The target is a PTS EIIA type-2 domain-containing protein from bacteria.

Target sequence: MILTQILNPSCIKVPLEGKDKESVITELVDLLNGAGLLLDREVVLEAILSREQTRSTGIGSGIAIPHGKCKGVKDLVMAIGIAAEPIDFQSIDGKPIKVVVLLASPQDRTGPHIQALARISRLMLDEKFKEKLADSNSPQEVYNYVSEKENE

Starting minibinder sequence: RKKEMKEIIEEFELLKDVAKKYNKRVAEQFKKPIELLKKYADSDDSEEVLEANSDFLEYLIIAALIAAALQ

Backbone model:
């Protein structure tokens, strides 16, 4: 799997307009919907918000990976947002987040879903990469950093 | 696909290695799941094995990130 094959600059928002967990998730779902990538916006939004309620995906060191599996997509889709100001995601380390990677997967695609989560998470363990994303000023910069990091 | 399982195993091996730098207990939790994935990598049952274990695999991914964040 190559993340830049499921991510395009039209599904990257810099900066996010939302200032809290639910508004940021909604904003990124709406970005995907506006790009024509969703079968059912409400089903996707509910799946991701429901998953987030069971345990925060605000993973420490300034990132969150809200995600869900549902029938509201036909293929795995991804959106990335960079917060204008750090957002409280109820992260494990108690710190706010700046980078949000949202993933929606078809119900019957567990393999690609796990692979994407694992790949995204591994890249986010690189502190320099996270800083570059957090400091990005445009969707194209974010896309380029992801592309460069994948090809290392 | 069978190629898909190989790539998943590779990602989990890498996550284990990174987790080991921060929390050896978390890294140890990767061993049995990786062995299980390898056992079924070329099997027609590989998707069922992924589905049956998907919640725990997600936990491991998150646990590795938490280990790094709490150093």

Every structure and binding effect described here is computed, not measured.

The first variant carries L57I, in the binder's third helix, where Leu57 rests against target Ile114. In predicted binding, the advantage goes to the starting sequence, which remains the working design. Isoleucine still reaches Ile114, and binder Leu50 and Glu51 gain contacts, but binder Leu70 loses target Asp93. Branching next to the backbone may change how the helix sits.

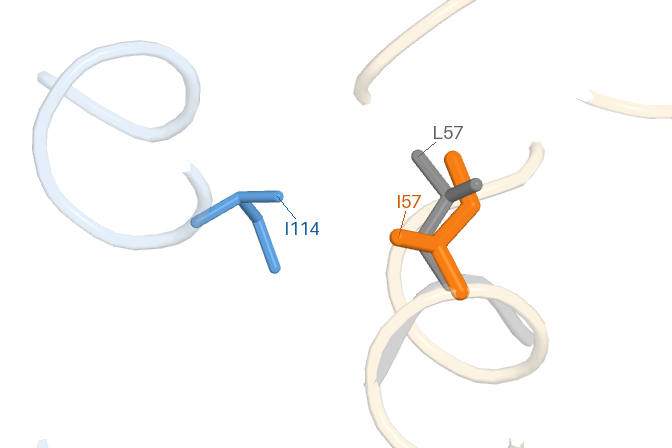
L57I beside target Ile114, with the old side chain in gray, the new one in orange and the target in blue. Here and below, any dashes link polar atoms that lie close in one sampled model; some don't hold up in repeat predictions, and the text doesn't count them.

E58H replaces a third-helix glutamate that forms a salt bridge with target Arg51 and a hydrogen bond with target His67. In the predictions, the substitution appears to compromise binding severely, and it is dropped. No reliable bound structure emerges. A rigid, largely neutral ring may fit poorly beside these residues, though that is only an inference.

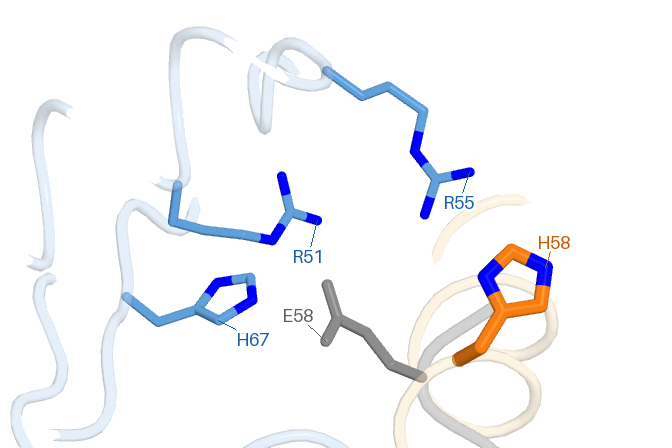
E58H overlaid on the working design's pose, with target Arg51, Arg55 and His67.

Farther along the third helix, I66V shortens a side chain lying against target Ile92. With it, the binder is predicted to hold the target more firmly, and this variant becomes the working design. Valine keeps the same hydrophobic partner with one carbon fewer, so the contacts do not explain the gain.

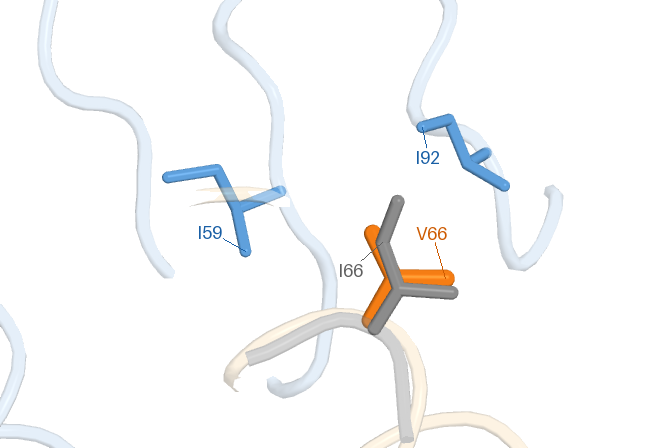
I66V with target Ile59 and Ile92.

I61Y puts an aromatic ring in the middle of the third helix, where isoleucine meets target Leu117 and Ala118. Computed binding favors the working design by a wide margin, and Ile61 stays. Tyrosine keeps both partners and also reaches target Ser121, but binder Leu15 loses Ala118. The ring is probably too bulky for a patch that two binder helices share.

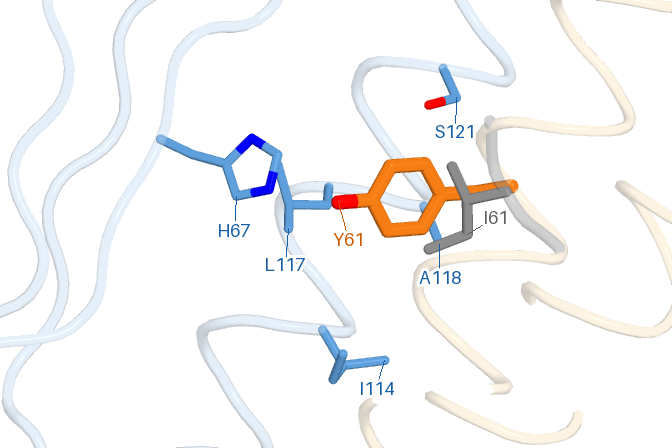
I61Y among target His67, Ile114, Leu117, Ala118 and Ser121.

S54D adds a negative charge at a third-helix serine that only grazes target Thr110 and Ile114. The substitution appears to weaken modelled binding greatly and is set aside. Aspartate does form a salt bridge with target Lys69 and settles against Thr110. The cost of stripping water from a carboxylate near hydrophobic Ile114 may outweigh that pairing.

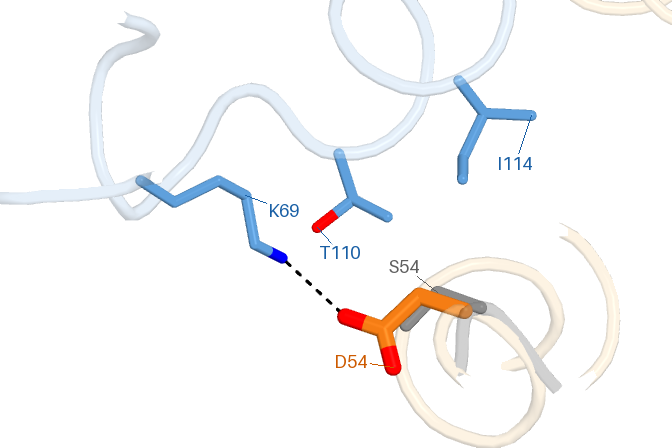
S54D with target Lys69, Thr110 and Ile114.

L57V returns to the binder leucine that contacts target Ile114. With valine there, the binder is expected to hold the target far less firmly, so leucine is retained. Val57 still touches Ile114, and binder Glu58 picks up target Leu117. Valine shares isoleucine's early branch, which suits a helix less well, and its shorter reach may account for the larger penalty.

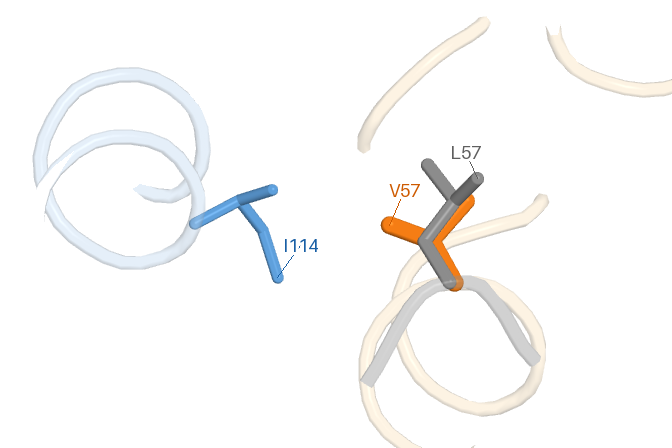
L57V beside target Ile114.

V66A trims the binder side chain facing target Ile92 to a methyl group. Against the working design, predicted binding is a tie, and Val66 stays. Alanine still meets Ile92, while binder Glu51 gains a salt bridge with target Lys69 and a hydrogen bond with target Thr110. Position 66 seems to need little bulk.

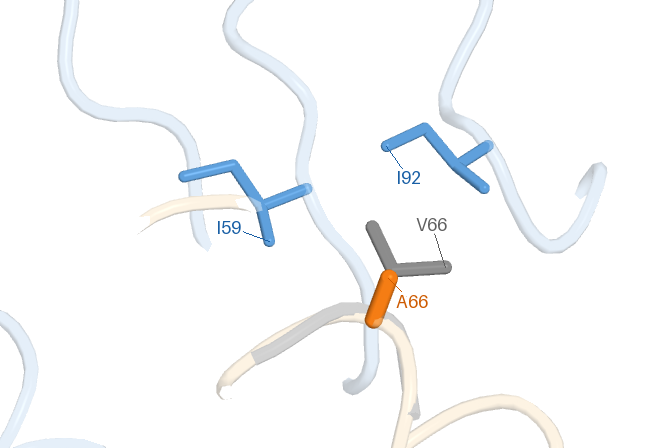
V66A with target Ile59 and Ile92.

I62Q exchanges a third-helix isoleucine, in contact with target Ile59, for a polar amide. By computation, it appears to boost binding, and it joins I66V in the working design. Glutamine makes a hydrogen bond to target Arg55. This target loop offers polar groups as well as a hydrophobic side chain, and a flexible amide can probably use them as isoleucine cannot.

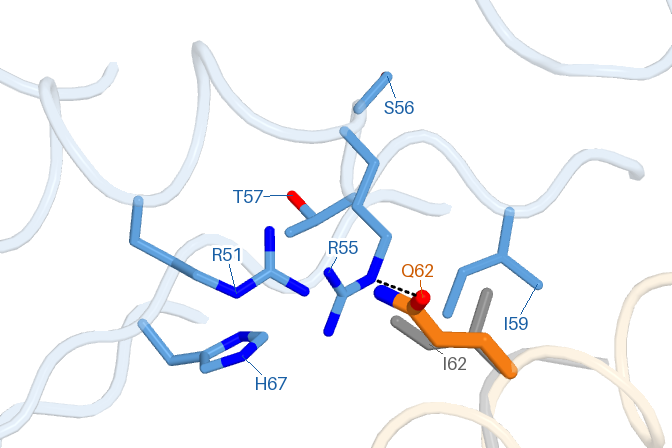
I62Q among target Arg51, Arg55, Ser56, Thr57, Ile59 and His67.

R25K swaps one basic residue for another in the binder's second helix, at a position with no lasting target contact. With lysine, the modelled binder holds the target about as firmly, and Arg25 is kept. Lysine finds no steady partner either, as befits a conservative change away from the interface.

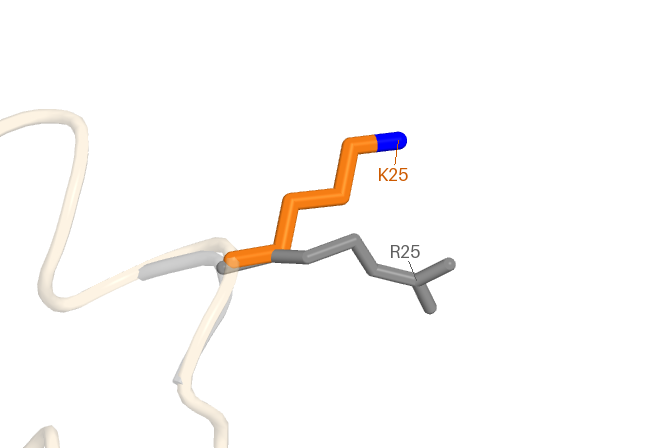
R25K, with no target residue near enough to draw.

L57E places a carboxylate where binder Leu57 leans on target Ile114. The predicted advantage lies heavily with the working design, which is unchanged. The variant cannot be placed on the target with confidence. Charge is probably unwelcome beside this hydrophobic residue, and neither it nor the early-branching side chains match leucine here.

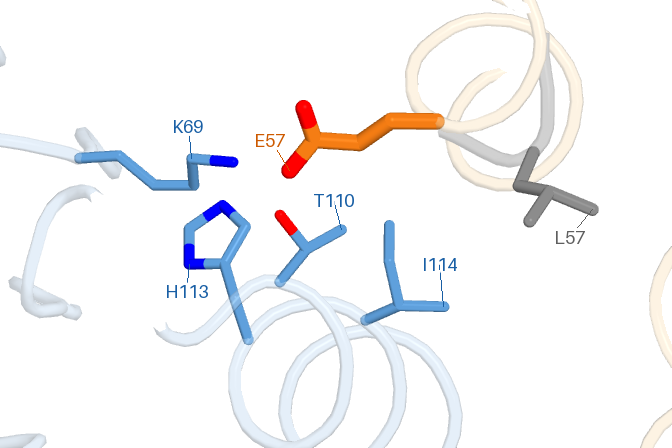
L57E overlaid on the working design's pose, with target Lys69, Thr110, His113 and Ile114.

In the first helix, E11K reverses the charge of a glutamate that lies against target Ala118 and forms salt bridges with target Arg119 and Arg122. It appears to damage computed binding badly and is not adopted. The bound arrangement becomes uncertain. The likely cause is that attraction to the arginines gives way to repulsion.

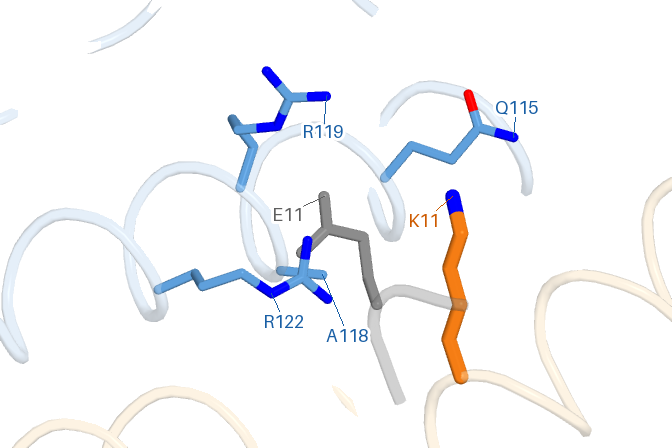
E11K with target Gln115, Ala118, Arg119 and Arg122.

One helical turn along, L15K replaces a leucine that covers target Ala118 and Arg122. With this substitution, the binder's predicted grip is much weaker, so Leu15 remains. There is no dependable pose to inspect. Leucine presumably suits the alanine methyl and the arginine's hydrocarbon stem, whereas lysine brings positive charge to an already basic surface.

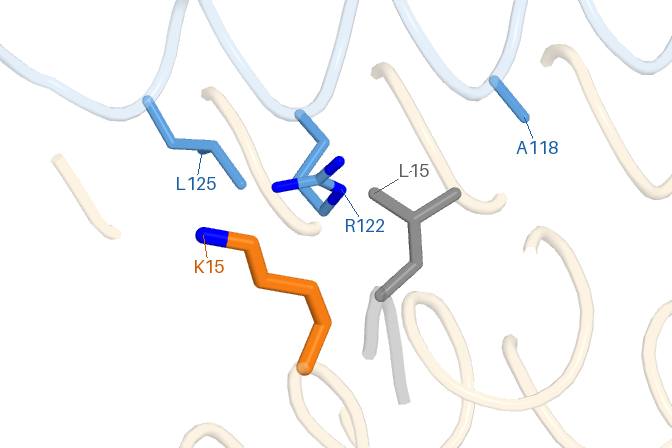
L15K overlaid on the working design's pose, with target Ala118, Arg122 and Leu125.

F12W enlarges the first-helix aromatic residue that touches target Ile114. In modelled binding, the working design comes out far ahead, and tryptophan is rejected. The variant has no well-defined position on the target. The double ring may demand more room than exists between the binder's helices and the target surface.

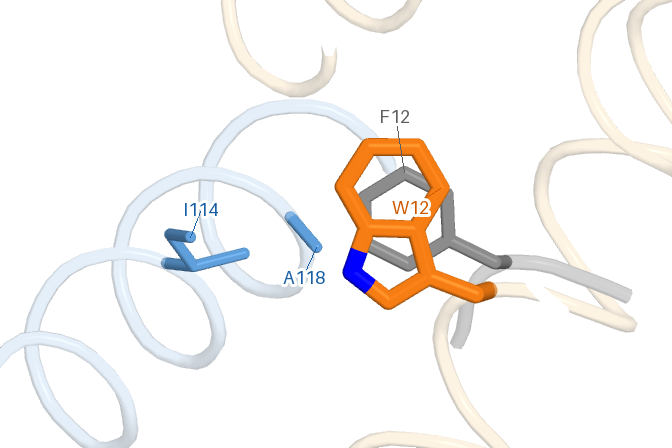
F12W with target Ile114 and Ala118.

E4R reverses a charge near the start of the first helix, where glutamate sits against target Gly111 and Pro112. In the predictions it appears neutral, and Glu4 is kept. Arginine preserves both contacts and adds a hydrogen bond to target Gln115. This edge of the interface is probably open enough to water that an extra hydrogen bond earns little.

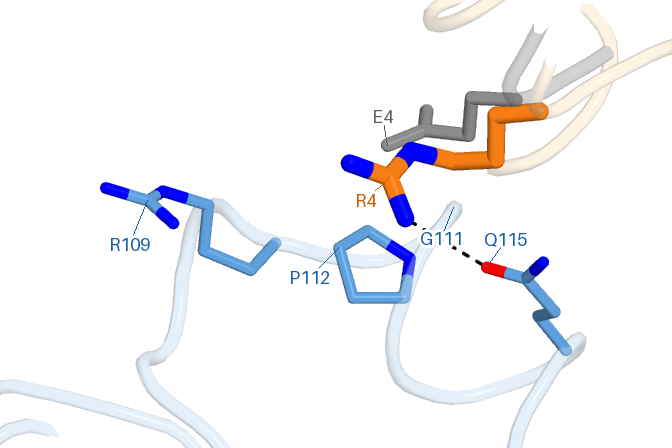
E4R with target Arg109, Gly111, Pro112 and Gln115.

L50F introduces a ring early in the third helix, where leucine just brushes target Thr110 and Gly111. With phenylalanine, the binder is predicted to hold the target less firmly, and Leu50 stays. The ring makes fuller contact with both residues, so the contacts alone do not explain the loss. Its rigid bulk may be awkward at the tip of the target helix.

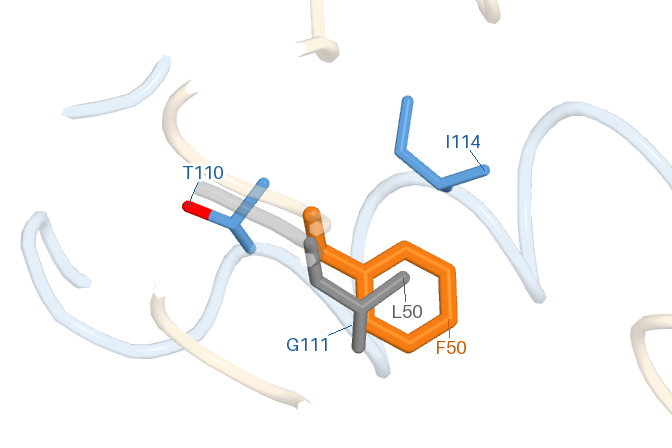
L50F with target Thr110, Gly111 and Ile114.

E58L removes the binder carboxylate that pairs with target Arg51 and hydrogen-bonds to target His67, from a side chain that also touches target Leu117. Variant and working design tie in predicted binding, and Glu58 is retained. Leucine gives up those partners for target Ile114, which binder Leu50 now also contacts. Hydrophobic packing may repay the lost polar interactions, suggesting that histidine's difficulty is more than a missing charge.

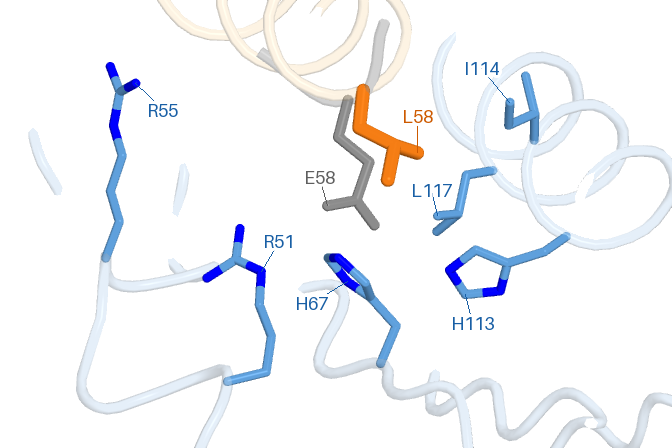
E58L among target Arg51, Arg55, His67, His113, Ile114 and Leu117.

E11R puts arginine in place of the binder glutamate that bridges target Arg119 and Arg122. The substitution appears to undermine modelled binding sharply and is discarded. As with lysine, no trustworthy complex is obtained. Both results point to a clash of positive charges, although neither shows how a neutral residue would fare.

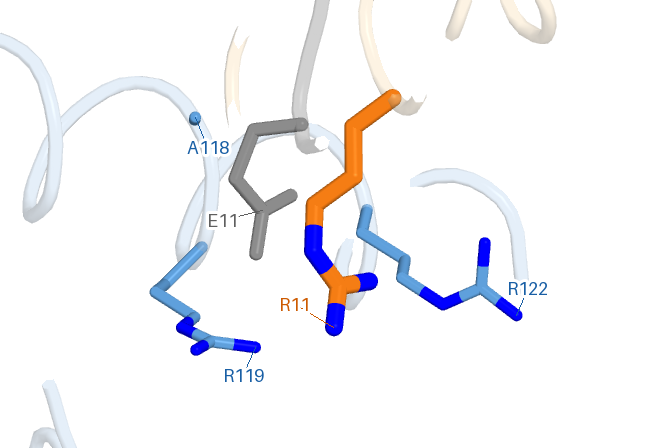
E11R with target Ala118, Arg119 and Arg122.

F12L replaces the first-helix ring beside target Ile114 with a smaller aliphatic side chain. With it, the binder is expected to hold the target more firmly, and the substitution enters the working design. Leu12 only skims target Ile114 and Ala118, but binder Val18, Leu50 and Leu65 gain contacts with target Arg122, Thr110 and Ile63, respectively. Meanwhile binder Glu7 loses its hydrogen bonds to target Gln115 and the target Met1 backbone, and binder Leu57 leaves Ile114. Less bulk may let the helices settle more favorably, a reading that also fits the tryptophan result.

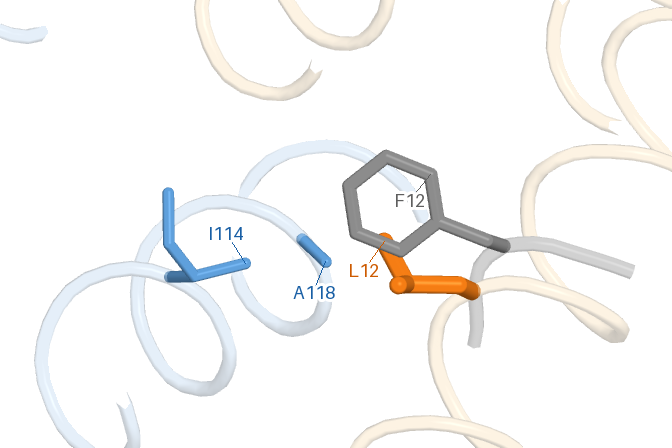
F12L with target Ile114 and Ala118.

The best design overall combines F12L, I62Q and I66V. Its predicted binding is far better than that of the starting sequence, and its interface is modelled with confidence.

Final sequence: RKKEMKEIIEELELLKDVAKKYNKRVAEQFKKPIELLKKYADSDDSEEVLEANSDFLEYLIQAALVAAALQ

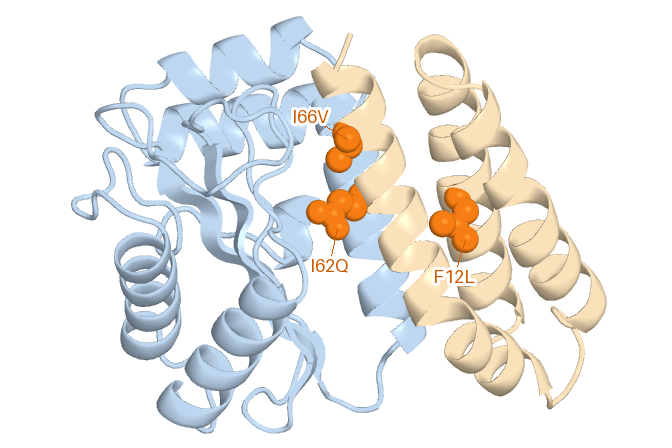
The whole final complex, with the target in pale blue, the binder in pale orange and the side chains changed by F12L, I62Q and I66V as orange spheres.

The predictions favor a binder whose first and third helices lay medium-sized aliphatic side chains along the target helix from Thr110 to Leu125. Binder Ile8 meets target Gly111 and Gln115, binder Leu15 and Ile61 share target Ala118, and binder Leu65 reaches target Ile59, Ile63, Ser121, Met124 and Leu125. Ile8 and Leu65 are untested, so their importance rests on contacts alone. Leucine is the best residue tried at binder positions 12, 50 and 57, and valine or alanine suffices at 66, opposite target Ile92.

Around that core, the predictions favor polar residues matched to the target's basic ones: binder Glu11 against target Arg119 and Arg122, and binder Gln62, which in the final model hydrogen-bonds to target Arg55 and the backbone of target Ser56. Binder position 58 accepts either glutamate, pairing with target Arg51, or leucine, contacting target Ile114, and positions 4 and 25 tolerate the swaps tried. The binder changes to avoid are positive charge at 11 or 15, negative charge at 54 or 57, branching next to the backbone at 57, histidine at 58, and bulky aromatic rings at 12, 50 or 61, even where they add contacts.